# Fitting a minibinder to a DNA repair methyltransferase

The surface this binder covers combines a helix bearing both hydrophobic and charged side chains, the end of another helix, and several nearby loops. It belongs to methylated-DNA--protein-cysteine methyltransferase from Actinomycetes. The 78-residue minibinder meets it with two helices and a long, highly charged tail.

Target sequence: MGLTLRPGTGAPSTGRRHALVDSPIGPLALVDEDGALAALSVEGARQGPVPASFGPRDDDALPHVRAQLDEYFAGRLTEFEADVVLHGTPFQQRVWRALAGVGYGTTATYGRIAREIGAPRAAQAVGAANGRNPVSLLVPCHRVVGAGGRLTGYAGGMARKEFLLRLEGALL

Starting binder: MSSYELRLAAIREELRRLLELRRELLAAGRYTRGSPLQKAFERLFERWEEADEEDGDRGYYYDDYDDDDDDRRRRRRR

Predicted complex (target, then binder):
């Protein structure tokens, strides 16, 4: 089944709420927009969605996603299943959709993503879009690396990026 | 190797070790939230952030291209 990714219609809807969930990489905010996951970020992330846009706190939000996060961090889930709404420019949408195709336990370079979306000279712009991914983990921006495996461009910080890659077996 | 690179190597090795321990505890059914292991990850994330701040590096995007073997093969097939 996997992710169902749809583009947002512009400004976030007023029907948002969020849950806060403990995780081994720190507290996660999960933003529910009309039943779809609109944001997932580590609390305090540099380039993530702003907290003012999360709507009221309701820890009952997105129980299906929360259960999968437990399984993911336990090493038992390799593919997420969720409806995801992505608010961003058409270029960002192309990048984020390509990110979703990078499999668990694997990595792709920024240049490869740039080629995949038909913009082979846009690796720097791909990196910028990767860092602005609103839905961490499920849209796997942590799986995109620089040439030679260099870790760059992750909103949650390089330590969390390495944590996630080692959890998945992509770094040994 | 710079002082920064040596500090990161130590931090990364500790991260690898803590993740291995976490995996073992999960497999044995002995992992619990709020454990000393969780605090060790939090401290390690702080150490990495401190090292980056002291170096002036924020680990931001680099403009690297993927050198695909197909690309090299096509260019060479002139």
């Amino acid at each position: 089944m996997g992710l169902t990714l749809r583009p947002g219609t512009g400004a976030p809807s007023t029907g948002r709420r969020h849950a806060l969930v403990d995780s081994p990489i720190g507290p996660l905010a999960l933003v529910d927009e009309d039943g779809a996951l609109a944001a997932l970020s580590v609390e305090g992330a540099r380039q993530g969605p702003v907290p003012a846009s999360f709507g009221p706190r309701d820890d009952d939000a997105l129980p299906h996603v929360r259960a999968q996060l437990d399984e993911y961090f336990a090493g038992r889930l390799t593919e997420f299943e969720a409806d995801v709404v992505l608010h961003g420019t058409p270029f960002q949408q192309r990048v984020w959709r390509a990110l979703a195709g990078v499999g668990y336990g694997t990595t792709a370079t920024y240049g490869r993503i740039a080629r995949e979306i038909g913009a082979p000279r846009a690796a720097q712009a791909v990196g910028a879009a990767n860092g602005r991914n609103p839905v961490s983990l499920l849209v796997p921006c942590h799986r995109v690396v620089g040439a030679g495996g260099r870790l760059t461009g992750y909103a949650g910080g390089m330590a969390r990026k390495e944590f996630l890659l080692r959890l998945e077996g992509a770094l040994l | 190797m710079s002082s920064y690179e040596l500090r990161l190597a130590a931090i990364r090795e500790e991260l690898r070790r803590l993740l291995e321990l976490r995996r073992e505890l999960l497999a044995a059914g002995r992992y619990t939230r709020g454990s000393p292991l969780q605090k060790a990850f939090e401290r390690l994330f702080e150490r990495w952030e401190e090292a980056d701040e002291e170096d002036g590096d924020r680990g931001y995007y680099y403009d690297d291209y993927d050198d695909d073997d197909d690309d090299r093969r096509r260019r060479r097939r002139r």

All structures and outcomes here are computed predictions, untested by experiment. Each design makes substitutions in the binder and is compared with the working design, the best one so far.

## R16I+R22E

The R16I+R22E variant is predicted to reduce affinity sharply. On the binder's first helix, R16 originally rests against target R166, while R22 touches target P24 and hydrogen-bonds to the target backbone at F73. Glutamate cannot donate such a bond, which may matter, but the variant has no reliable placement to inspect.

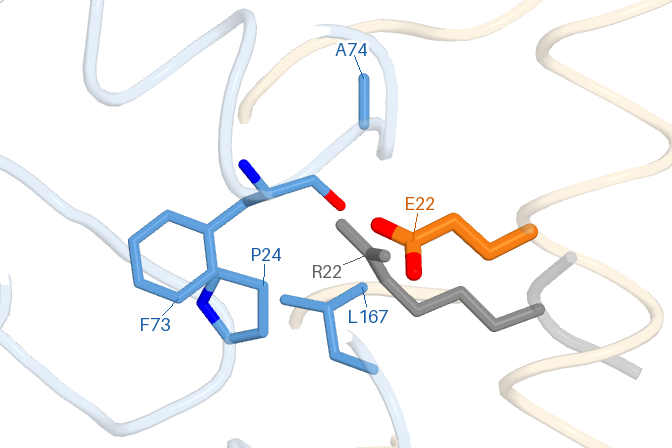
R22E near target P24, F73, A74 and L167, with the old side chain gray, the new one orange and target residues blue. These views use one predicted model apiece and draw its polar contacts as dashes; the text goes by what most predictions agree on, which may be fewer bonds.

## Q38L+D64I

Consider Q38L+D64I, which tends to leave predicted binding alone. On the second helix, leucine keeps Q38's contact with target P24 but loses its hydrogen bond to the backbone of target S23. The binder shifts, and in its tail I64 meets target T152 while Y65 reaches target Y110 and G127. Gains and losses may cancel, and the start remains the working design.

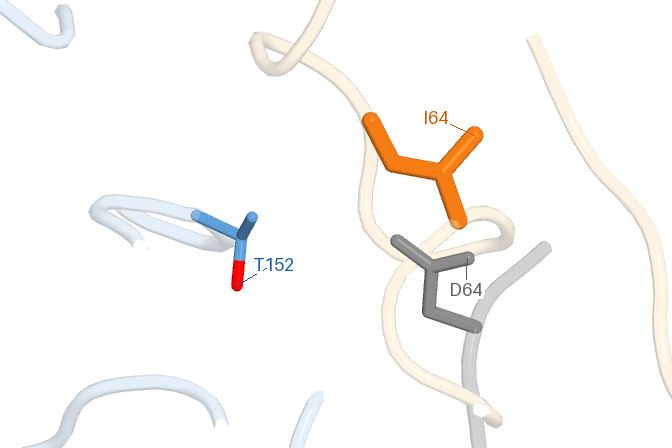
D64I beside target T152, with the old binder overlaid on the new pose.

## R22E+D68E

Compared with the working design, R22E+D68E produces much looser predicted binding. Binder D68 has no lasting target contact to lose, and the variant cannot be placed with confidence. Suspicion falls again on glutamate 22 facing the target's F73 backbone, although that substitution is never tested alone.

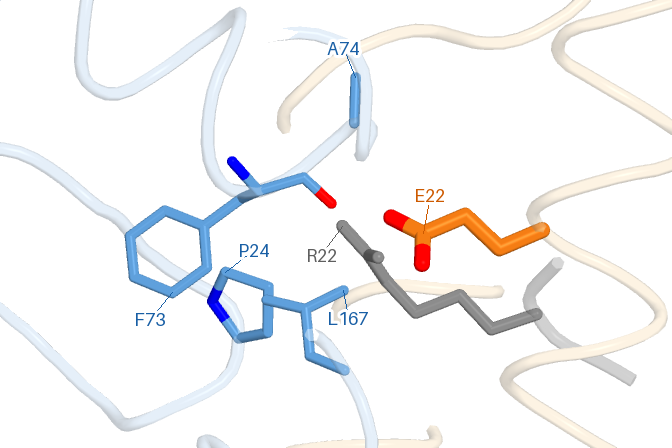
R22E among target P24, F73, A74 and L167.

## F45H+D64S

Here F45H+D64S greatly lowers predicted binding, leaving no dependable model of the complex. F45, on the binder's second helix, nestles among target I25, A159, R160 and F163, whereas D64 only grazes the target. The likelier cause is that histidine, smaller and more polar, fills this largely nonpolar site poorly.

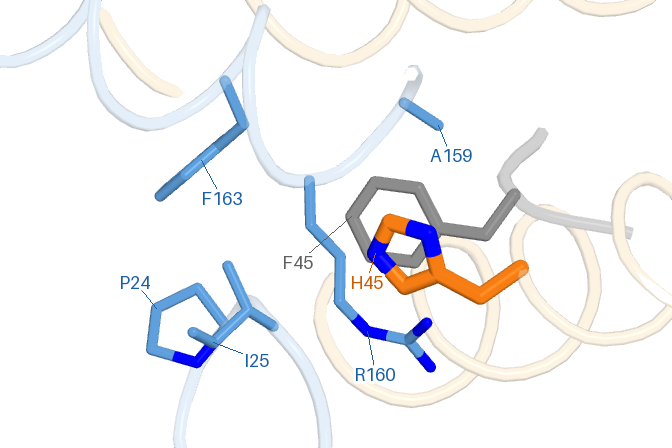
F45H with target I25, A159, R160 and F163.

## F45Y+D66E

F45Y+D66E is a strongly affinity-reducing change in the prediction, and the bound arrangement is again uncertain. Binder D66 merely brushes target R115, and glutamate preserves its charge. Tyrosine keeps the F45 ring but adds a hydroxyl, which may be costly to bury. Both replacements at 45 suggest a site that dislikes polar atoms.

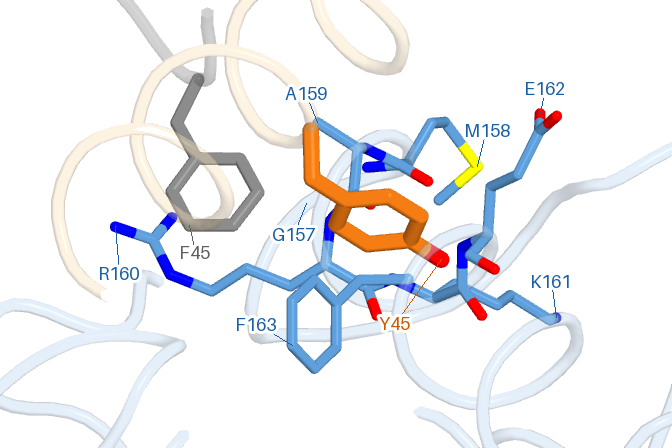
F45Y overlaid on the earlier pose, beside target residues G157 through F163.

## L19F+R22Y

Consider L19F+R22Y, which is predicted to improve binding. F19 keeps leucine's contacts with target F163 and R166 and extends to L167. Y22 preserves arginine's contact with target P24 and its bond to the F73 backbone, while adding target F163. Both rings plausibly cover more hydrophobic surface, though their contributions cannot be separated.

The binder also resettles, bringing Y31 to target P24, R33 to target D22, and D57 into a salt bridge with target R46. This becomes the working design.

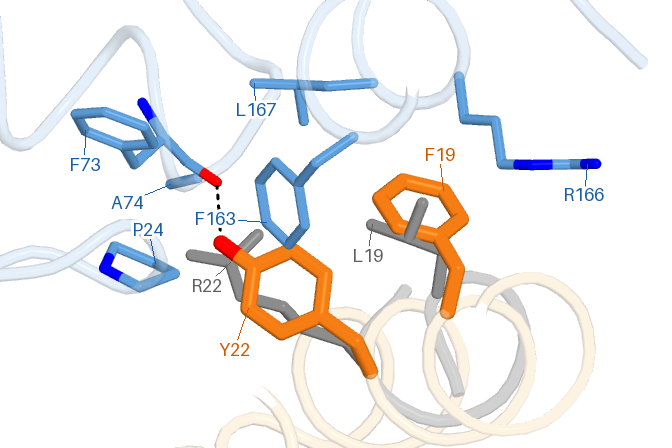
L19F and R22Y with target P24, F73, F163, R166 and L167.

## F19R+R33K

Against the new working design, F19R+R33K produces far looser modelled binding, with no trustworthy placement. Arginine puts a charge where F19 lies against target F163, R166 and L167, probably disrupting hydrophobic packing and repelling R166. R33K is chemically milder, but could disturb that loop residue's contact with target D22 or its salt bridge to the binder's own D70.

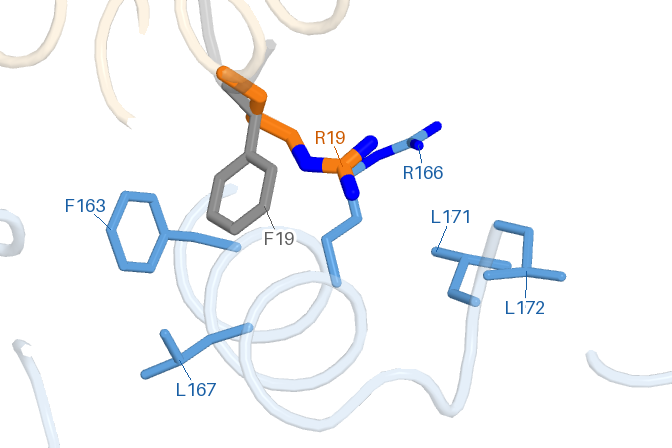
F19R overlaid on the earlier pose, near target F163, R166 and L167.

## W48Q+D64P

Here W48Q+D64P raises predicted binding. On the second helix, bulky W48 lies across target M158, A159 and E162. Glutamine keeps the A159 contact and adds a hydrogen bond to that residue's backbone. As the binder moves, its L8 and R12 reach target M158 and its L15 regains target F163, suggesting that the slimmer side chain lets the first helix approach.

In the tail, P64 gives up aspartate's salt bridge with target R150, and D70 loses one with target R115. Both substitutions enter the working design.

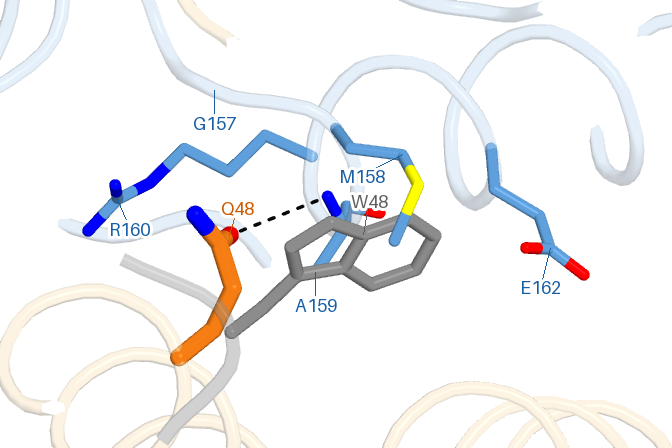
W48Q beside target M158, A159 and E162.

## F41L+Y62Q

The F41L+Y62Q variant is predicted to be affinity-neutral. Leucine touches target F163 as binder F41 does, so an aromatic ring may be unnecessary there. Neither side chain at tail position 62 holds a steady target contact. The pair is not kept.

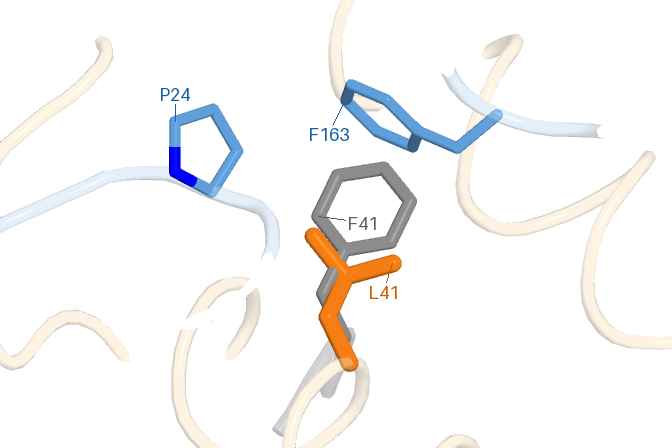
F41L next to target P24 and F163.

## Q38H+Y62Q

Consider Q38H+Y62Q, which leaves expected binding about where it is. In the working design, Q38 hydrogen-bonds to target D22, whereas histidine only skims target S23 and P24. Binder position 62 stays disengaged. The bond appears dispensable, and the working design stands.

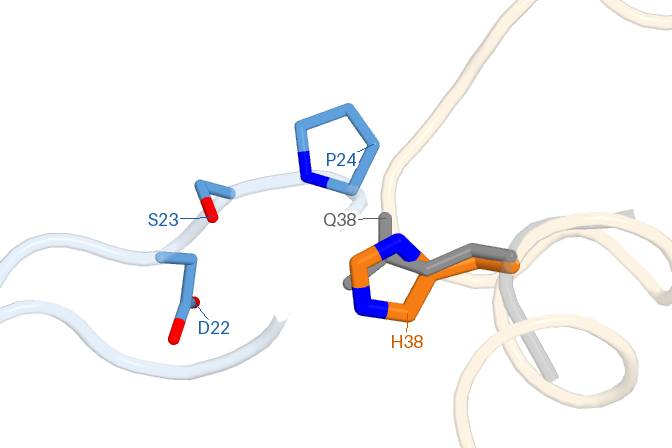
Q38H alongside target D22, S23 and P24.

## Q38H+Y65W

Q38H+Y65W produces predicted binding roughly equivalent to the working design's. The bond to target D22 disappears again, and tryptophan loses Y65's contact with target R150. Binder D66 moves against R150 instead, perhaps compensating. Neither substitution is retained.

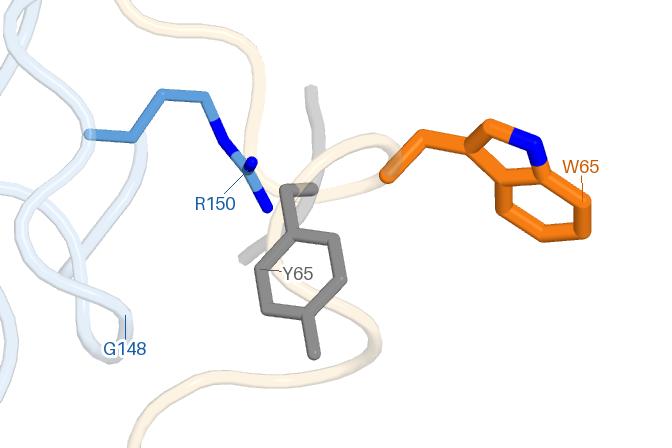
Y65W with target G148 and R150.

## Y62Q+Y65W

Here Y62Q+Y65W keeps computed binding steady. Binder position 62 still has no regular partner, while position 65 trades target R150 for Q124. The tail seems able to rearrange at little cost or benefit, and the working design is unchanged.

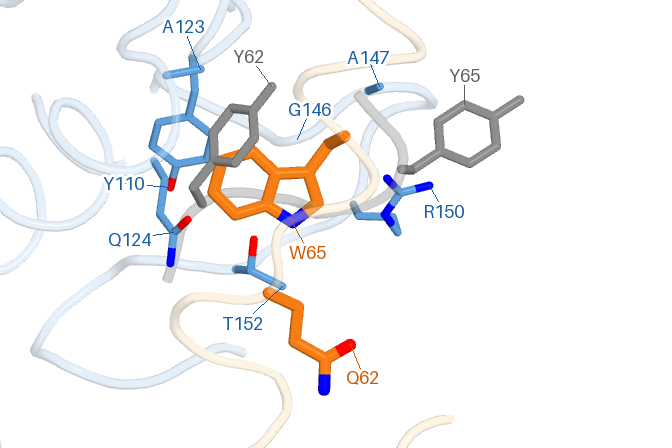
Y62Q and Y65W with target Q124, R150 and T152, the old binder overlaid on the new pose.

## F41L+E49D

F41L+E49D is modelled as an affinity-neutral change. Binder L41 again contacts target F163, and the shorter aspartate maintains E49's salt bridge to target R160. Both preserve the original chemistry, which may explain the tolerance. Elsewhere, binder R16 gains a salt bridge to target E162 and Q38 loses its bond to target D22. The pair is set aside.

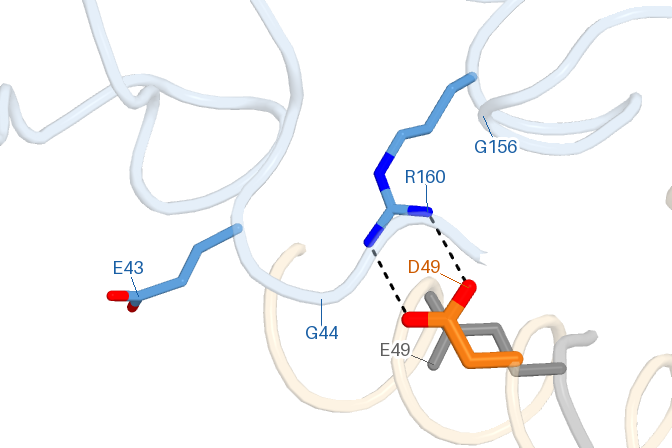
E49D near target E43, G44, G156 and R160.

## G59E+Y61F

Consider G59E+Y61F, which has little effect on predicted binding. The new tail glutamate only brushes target R46. Binder position 61 exchanges glancing contacts with target R46, Q47 and T152 for equally faint ones with Q124, A128 and G153. Binder Q48 adds a hydrogen bond to the target's M158 backbone without evident benefit, and the working design stays.

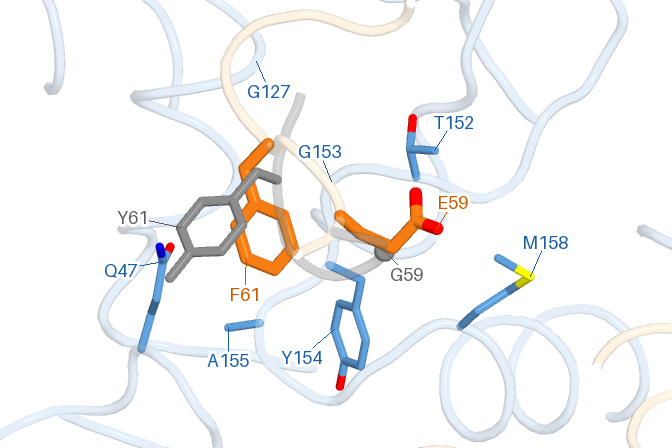
G59E and Y61F with target Q47, T152, G153 and A155.

## F19L+Q48W

Relative to the working design, F19L+Q48W produces looser predicted binding. Both substitutions restore starting residues. Leucine no longer reaches target L167, and tryptophan spreads over target M158, A159 and E162 without glutamine's backbone bond. Binder L8 and R12 also leave target M158. Either reversal could contribute, and neither is kept.

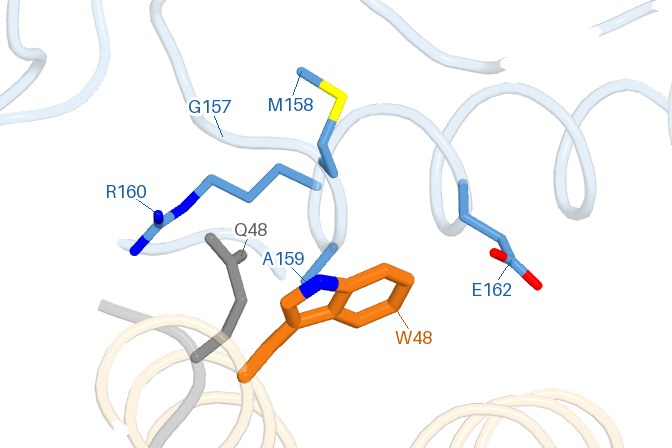
Q48W against target M158, A159 and E162.

## L15M+Q48W

Here L15M+Q48W lowers expected binding. Methionine retains L15's contacts with target A159 and E162 but misses F163. With tryptophan back, the bond to target A159 is gone, and binder L8 and R12 again lose target M158. The repetition suggests that bulk at 48 holds the first helix away, though methionine may share the blame. The pair is dropped.

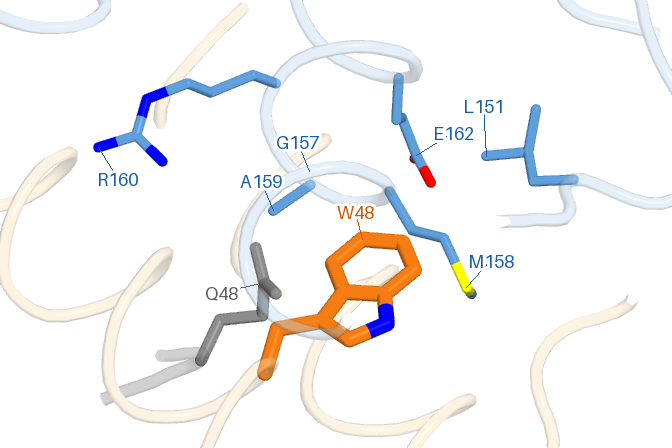
Q48W with target L151, M158, A159 and E162.

## What the target wants from a binder

The best design overall carries L19F+R22Y+W48Q+D64P. It is predicted to bind far better than the start, with a confidently modelled interface.

Final binder: MSSYELRLAAIREELRRLFELYRELLAAGRYTRGSPLQKAFERLFERQEEADEEDGDRGYYYDPYDDDDDDRRRRRRR

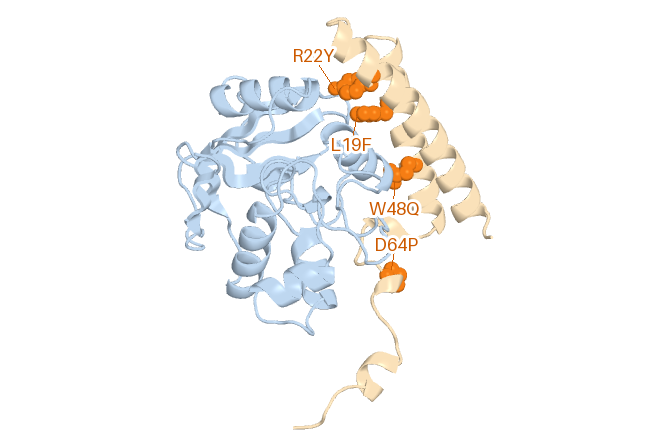
The whole final complex, with the target pale blue, the binder pale orange and side chains that differ from the start as orange spheres.

The predictions favor a hydrophobic cluster around target F163 and its neighbors, built from binder L15, F19, Y22, F41 and F45. Phenylalanine suits 19 and 45, while leucine also serves at 41. At 22, tyrosine offers both a ring for packing and a hydrogen-bond donor for the target's F73 backbone.

At binder position 48, they favor glutamine, which bonds to the backbone of target A159 and appears to leave room for the first helix. Salt bridges border the cluster, from binder R12 to target E162 and from either acid at 49 to target R160. Position 38 and the tail positions 59, 61, 62 and 65 tolerate the replacements tried.

Because the substitutions come in pairs, each preference is an inference. With that caution, the predictions argue against giving the binder a positive charge at 19, an acid at 22, a polar ring at 45 or tryptophan's bulk at 48.